Target, a DUF3168 domain-containing protein from Mycobacterium: MTAELLDQDATDAERLIIAWLGPLEYRLATERKSGDPLPMVIVNEITATEDSQQISAYPVVSLHILAATVAEVKTAASRVHRRMLLLARDPLQDIVLSDDSTMSIEWLETLERPHAEYYSDTVKQRIGRYEMGVPFTDTEGE

Starting design, a 63-residue minibinder: DEDILVQLIEDLRSLIKKAKKYKNSGNSDEYQYLLEKVKEKHKAIDEERYERQEEEEERSRRR

Predicted structure:
Amino acid sequence: MTAELLDQDATDAERLIIAWLGPLEYRLATERKSGDPLPMVIVNEITATEDSQQISAYPVVSLHILAATVAEVKTAASRVHRRMLLLARDPLQDIVLSDDSTMSIEWLETLERPHAEYYSDTVKQRIGRYEMGVPFTDTEGE
Amino acid sequence: DEDILVQLIEDLRSLIKKAKKYKNSGNSDEYQYLLEKVKEKHKAIDEERYERQEEEEERSRRR
Repeated sequence: MTAELLDQDATDAERLIIAWLGPLEYRLATERKSGDPLPMVIVNEITATEDSQQISAYPVVSLHILAATVAEVKTAASRVHRRMLLLARDPLQDIVLSDDSTMSIEWLETLERPHAEYYSDTVKQRIGRYEMGVPFTDTEGE
Repeated sequence: DEDILVQLIEDLRSLIKKAKKYKNSGNSDEYQYLLEKVKEKHKAIDEERYERQEEEEERSRRR
């Protein structure tokens, strides 16, 4: 059994990145719930505003890597970042999502390499941020 | 006059098709070069959509 995908309310960009990171076998989710075991990776799409009327074809995802120790979080962050760079080098591949549909992106860039940020006294965190171009739908060319 | 946004999107799709052809034929340098062009075109489309959003907001204020 692969790592469980905890993405019930995820956006398309979040679902794609969760699927891409699946082979690393970390717990993947869009939020941390009380009692969730570590290490894990939280995947969140960031918008400039909460106003959903803004149309954007290049979402930004923030990856929050959490672990119990500094050594563990550094290892997990390195593995996550290296895997993201593989996608950046070959974005036009088809990625199979949890519902068996496929999706690709058109480009990916690192905005912020994973770096340490405080989470709590007992949980260590590194955050990376990535921008990607997603395909435009056929009807939104306006 | 033709819609520039539609033309930009069609240009993007043509670049992607060409990039996939180079990828499939093992031309990795050309593939990476075209990926940069894909990114540039994708960002140009977003800039055009942003400009249209600003123009529509201005028109709404004048009504």

The site combined a target loop, around D90, P91 and L92, with strands carrying Y58, E106, W107 and E109, and F136 alongside. The binder met it with two helices. All structures and binding outcomes here were computed, not measured. The template means the best design so far, on which each mutant was built.

The first mutation was I45->V, in helix 2, where the isoleucine leaned on target F136. Introduced into the starting design, it produced a predicted gain in binding and became the template. Valine kept the F136 contact with one carbon less, while binder H42 lost a hydrogen bond to target E106. The smaller side chain may have let the helix settle better, though the contacts don't show why.

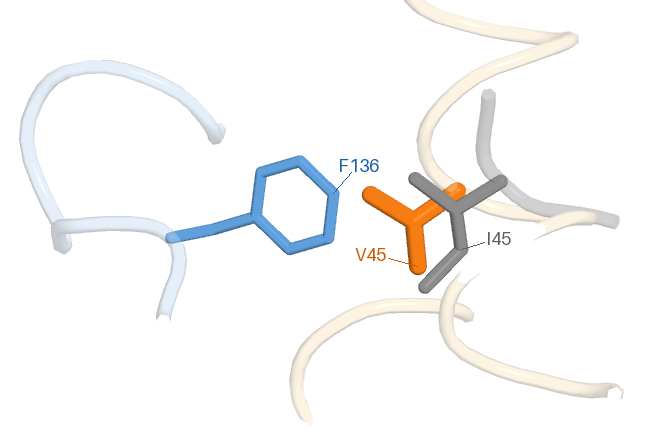
I45->V beside target F136, with the old side chain gray, the new one orange and target residues blue. Each close-up shows one of several predicted models, with close polar atoms joined by dashes; some don't hold up in repeat predictions, and the text doesn't count them.

Next came A19->F + K23->R + Y31->H + L35->V, all facing the target's loop. A19 grazed L92, K23 formed a salt bridge with D90, Y31 hydrogen-bonded to D90, and L35 rested on P91 and L92. Adding these was expected to make binding far weaker, and no reliable pose emerged. Crowding at 19 or reduced reach at 31 and 35 could have been responsible.

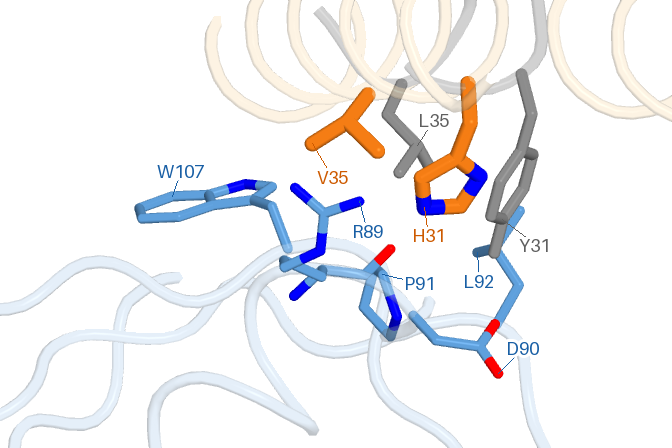
Y31->H and L35->V near target D90, P91 and L92.

H42->Y + V45->I + R49->E + Y50->E altered helix 2. H42 sat among target Y58, E106, W107 and F136, hydrogen-bonding to W107 and the V134 backbone. V45 and R49 touched F136, and Y50 had no regular partner. As modeled, the set appeared to impair binding severely, leaving the placement uncertain. Two new carboxylates may have been unwelcome on an acidic target, but no mutation was isolated.

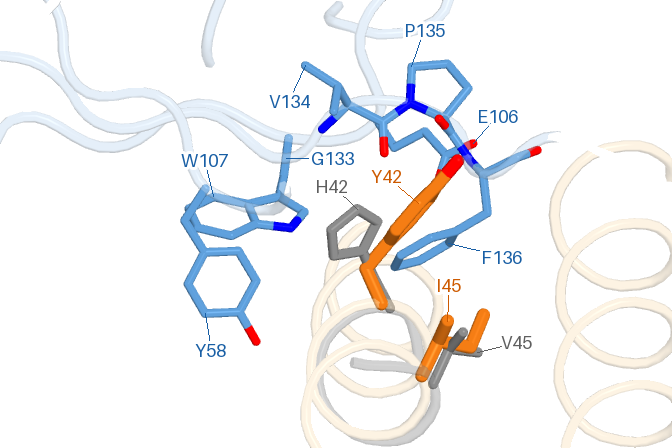
H42->Y and V45->I near target Y58, W107 and F136.

V38->R + V45->F enlarged two valines, which touched target E106 and F136 respectively. In the template, the pair produced a large predicted loss in binding, with no dependable complex. Arginine might in principle pair with E106, but either bulky replacement could have held the helix off the surface.

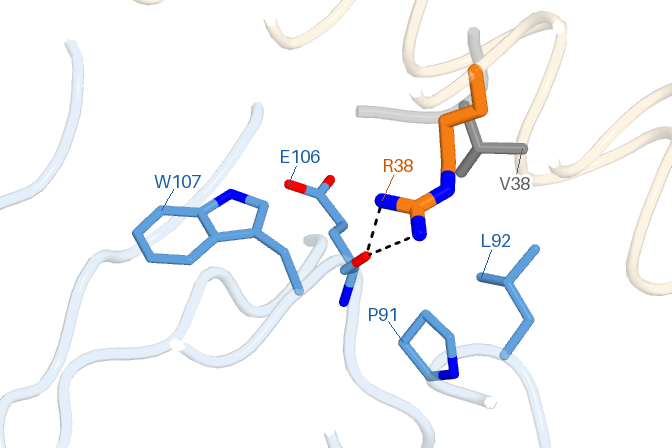
V38->R near target L92, E106 and W107.

K17->G removed a helix 1 side chain with no lasting target contact. Adding it was expected to make binding no different, and the template stayed. Glycine made no contact either, and its usual cost to helix stability did not show.

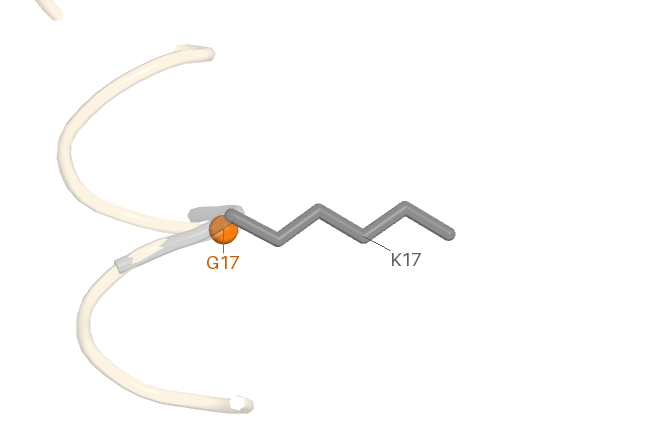
K17->G, with no target residue close enough to draw.

K20->V changed a helix 1 lysine that lay against target L92. In the model it appeared to impair binding badly, and the binder had no convincing placement. Lysine's long carbon stem can cover a leucine, whereas valine is more hydrophobic but probably too short here, and less suited to a helix.

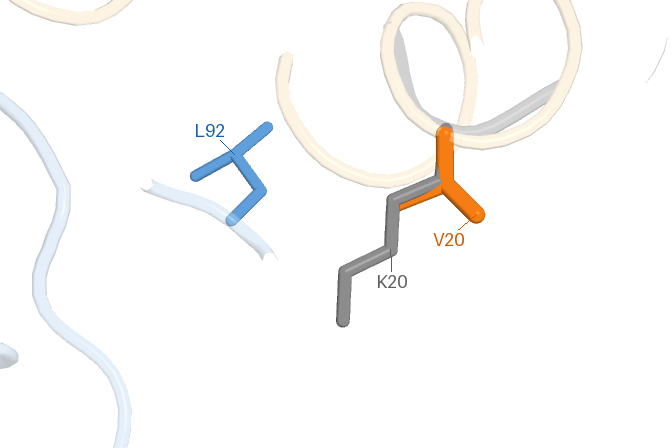
K20->V beside target L92.

In L35->M + D46->E, the leucine had covered target P91 and L92, and the aspartate had touched target A57, Y58 and F136. These mutations produced a steep predicted loss in binding and no trustworthy pose. Both preserved the general chemistry, which suggested that shape or length mattered at one or both positions.

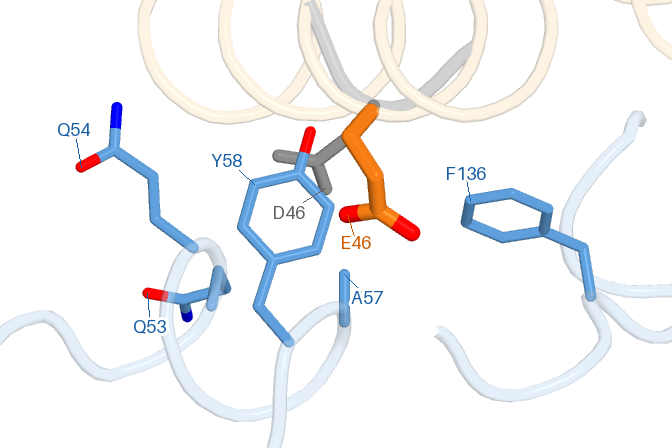
D46->E near target A57, Y58 and F136.

N27->D fell in the loop between the binder's helices, where asparagine had no steady partner on the target. Adding it was expected to leave binding about the same, so it was not kept. The aspartate also stayed clear, presumably too distant for its charge to matter.

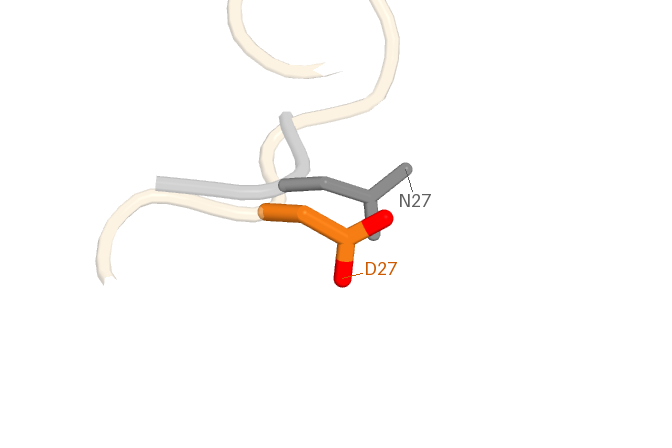
N27->D, with no target residue near enough to show.

Y31->D + R52->M replaced the tyrosine that hydrogen-bonded to target D90 and an arginine without a consistent contact. The modeled mutant appeared to bind much more weakly and could not be placed with confidence. Position 31 was the likelier cause, since aspartate would remove the ring and bring a negative charge toward D90, but it was not tested alone.

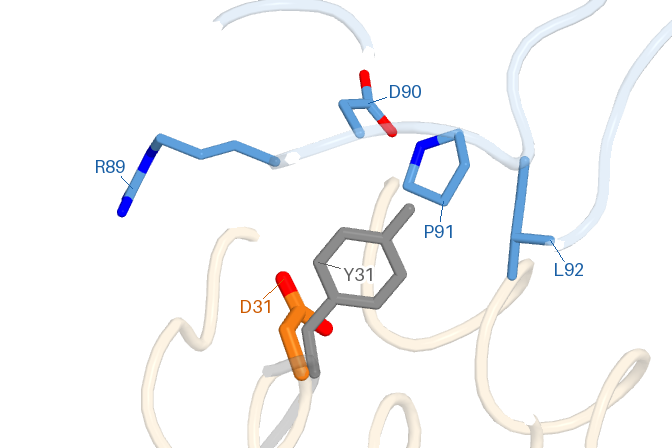
Y31->D near target R89, D90 and L92.

E2->Y sat at the start of helix 1, where glutamate made no sustained target contact. On its own it produced a large predicted loss in binding. Tyrosine found no partner either. Binder H42 traded its hydrogen bond to the target's V134 backbone for one to E106, and binder Q53 picked up target I55. Those small changes don't explain so large a drop.

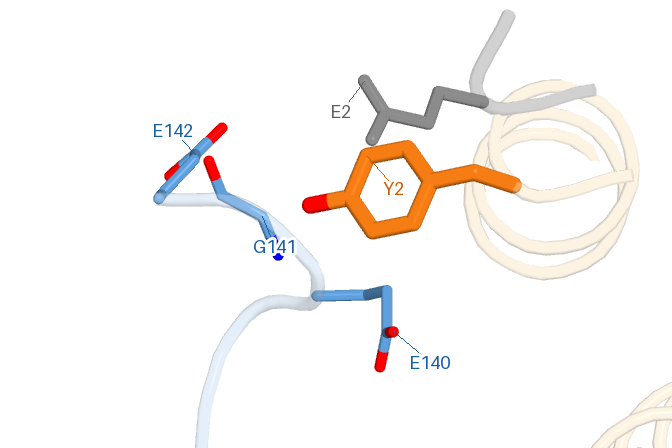
E2->Y near target E140, G141 and E142.

L5->Y, one turn along, also replaced a residue without a stable contact. Adding it was expected to make little difference to binding, and the template was retained. The tyrosine brushed target F136 and binder I9 came against the same ring, apparently too peripheral a gain to count.

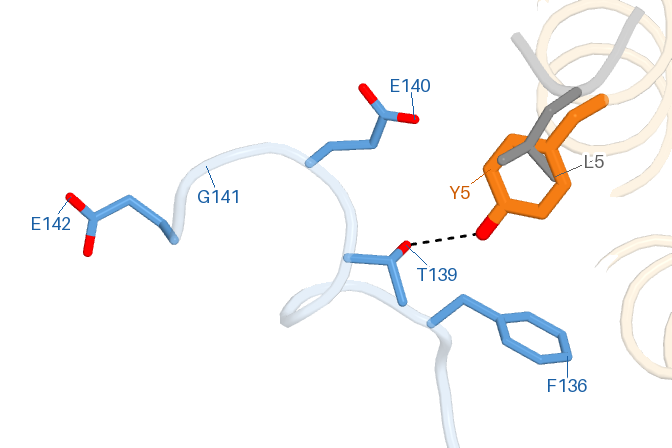
L5->Y near target F136, T139 and E140.

K23->R + H42->Y revisited the lysine paired with target D90 and the histidine nestled among target Y58, E106 and W107. Modeled together, they appeared to enhance binding, and this mutant became the template. R23 kept the salt bridge and reached target Q93. Y42 retained the aromatic neighbors and hydrogen-bonded to the target backbone at A57 and V134. The larger ring may have filled the site better, though the credit could not be divided. Both mutations had appeared in earlier sets predicted to bind far worse, so a losing combination need not condemn each member.

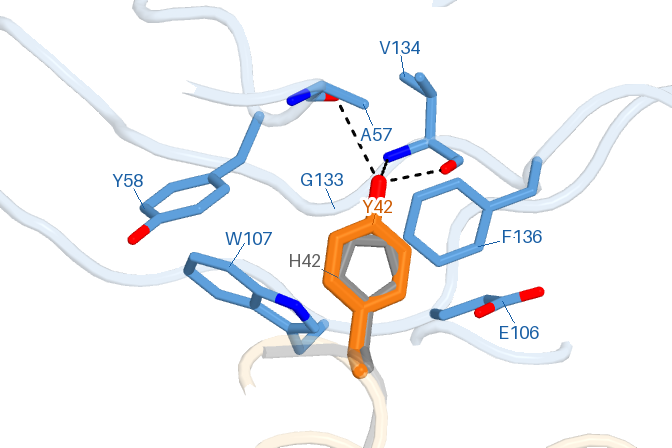
H42->Y among target A57, Y58, W107 and V134.

V45->A further trimmed the side chain facing target F136. It produced no net change in predicted binding, so valine stayed. Alanine still touched F136, suggesting that little bulk was needed there.

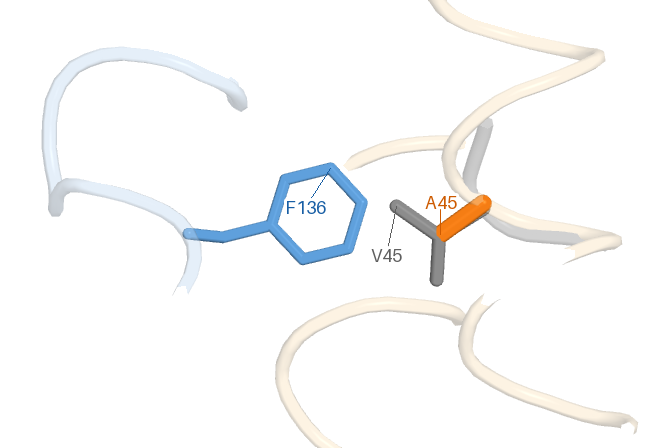
V45->A beside target F136.

K20->V + L35->Q + D46->E + R49->Y changed four contact residues. K20 touched target L92, L35 covered P91 and L92, D46 hydrogen-bonded to the A57 backbone, and R49 met F136 and formed a salt bridge with E140. Adding the set was expected to make binding much weaker, and no credible pose remained. K20->V had been damaging alone on an earlier template and may have sufficed, while a polar glutamine seemed a poor cover for proline and leucine.

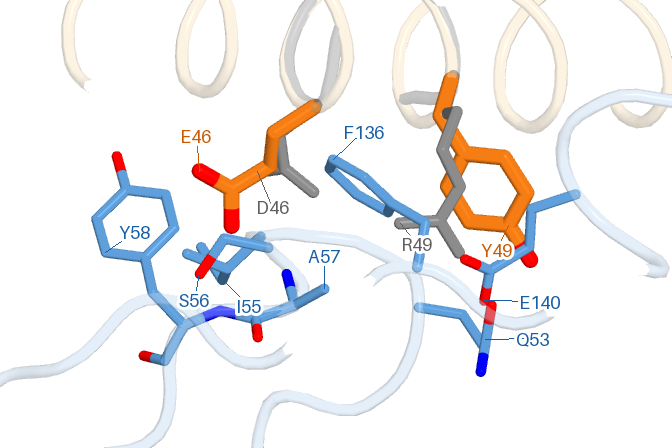
R49->Y and D46->E near target A57, Y58, F136 and E140.

In L12->R + E30->K + R49->S + R52->V, L12 and R49 had both touched target F136, with R49 also bridging to E140. E30 and R52 had no steady contacts. The modeled combination appeared to enhance binding and became the template.

The binder shifted on the target. R12 hydrogen-bonded to target S56, and S49 to target D51 and the backbone of S52 and Q53. V52 and L5 lay against target Q53, I9 reached I55, and Y31 gained a hydrogen bond to the L92 backbone. K30 remained uninvolved. In exchange, Y42 left target F136, and K43 left Y58 and W107. A short serine plausibly let the target's D51 to I55 loop come close, but no mutant separated the contributions.

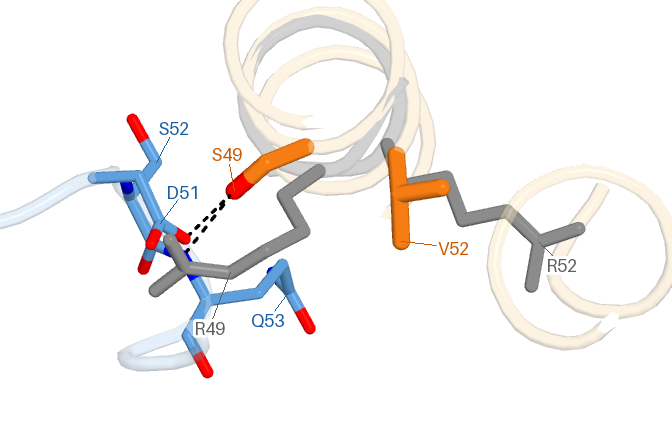
R49->S and R52->V beside target D51, S52 and Q53.

I9->V + R12->K + Q32->N + K39->A shortened four side chains. I9 touched target I55, R12 hydrogen-bonded to S56, Q32 bonded to the R89 backbone, and K39 lay across W107 while pairing with E109. Introduced into the template, they produced a large predicted loss in binding, with no well-defined pose. Alanine could not keep the salt bridge, and the others may have fallen short of their partners.

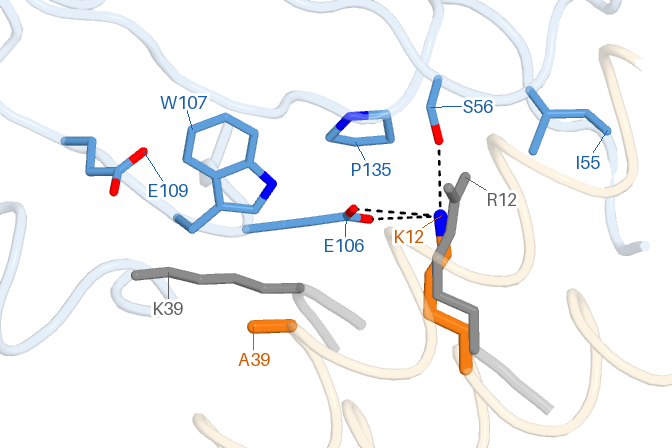
R12->K and K39->A near target S56, W107 and E109.

R12->Y changed only the arginine bonded to target S56. Adding it was expected to make binding far weaker. The binder moved again, with Y12 touching and hydrogen-bonding to target E106 and W107. Binder I9, R13 and R23 found new partners, but L5 lost target Q53, I16 lost L92 and Y42 lost S56. The rigid ring seemed to draw the binder into a less favorable position despite its own new bonds.

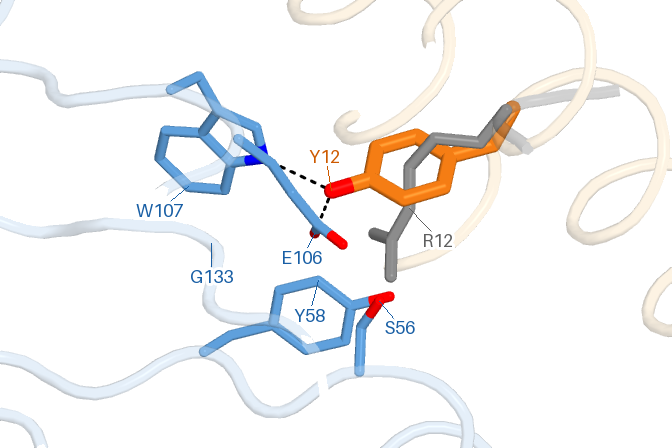
R12->Y near target S56, E106 and W107.

A19->V + V45->M enlarged two small residues, the first just reaching target L92 and the second now resting on target I55. As modeled, they appeared to impair binding heavily, and the pose became unreliable. Crowding was a reasonable guess, since both positions had been enlarged in earlier losing mutants, although never alone.

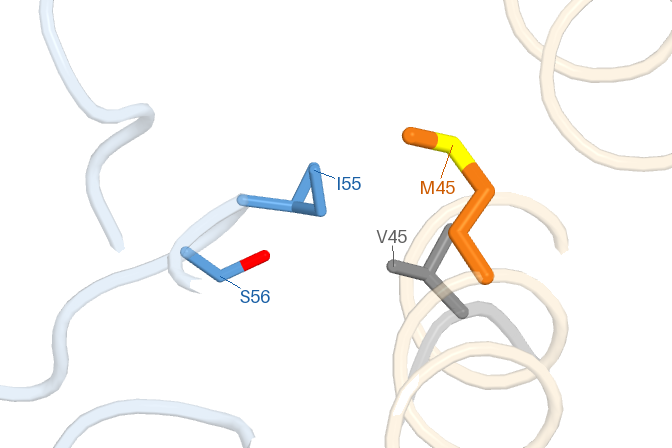
V45->M beside target I55 and S56.

E56->V, late in helix 2, replaced a glutamate hydrogen-bonded to target Q53. It produced essentially no change in predicted binding and was not kept. Valine made no steady contact, so that bond at the edge of the interface was probably worth little.

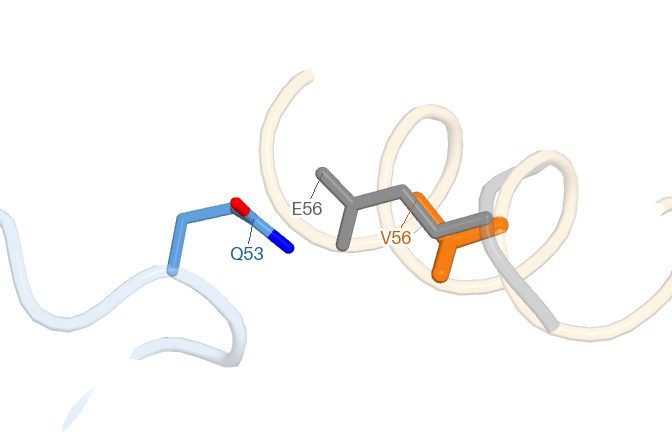
E56->V near target Q53.

The best design overall carried L12->R + K23->R + E30->K + H42->Y + I45->V + R49->S + R52->V. It was predicted to bind far better than the starting design, with a confidently modeled interface.

Its sequence: DEDILVQLIEDRRSLIKKAKKYRNSGNSDKYQYLLEKVKEKYKAVDEESYEVQEEEEERSRRR

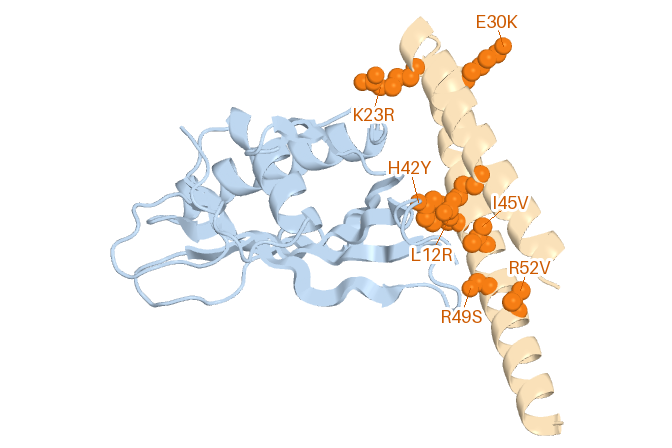
The final complex, with the target pale blue, the binder pale orange and side chains that differ from the start as orange spheres.

For this target, the predictions favored a binder that held two loops and the strands between them. At the target's R89 to Q93 loop, that meant a positive residue at binder position 23 and a tyrosine at 31 for D90, a glutamine at 32 for the R89 backbone, and I16, K20 and L35 covering L92. On the strands, they favored a lysine at 39 for target W107 and E109, and a tyrosine at 42 that fitted between Y58 and W107 while bonding to the V134 backbone. Toward the target's D51 to S56 stretch, they favored arginine at 12, hydrophobic residues at 9 and 52, valine at 45 and a small polar serine at 49.

The clearest things to avoid, each predicted to be costly alone, were valine at 20, tyrosine at 12 and, for unclear reasons, tyrosine at 2. Added bulk at 19, 38 or 45, a longer acid at 46, and replacing Y31 or L35 were also disfavored, though only in combinations. Positions 5, 17, 27 and 56 each tolerated the one replacement tried, with no predicted benefit.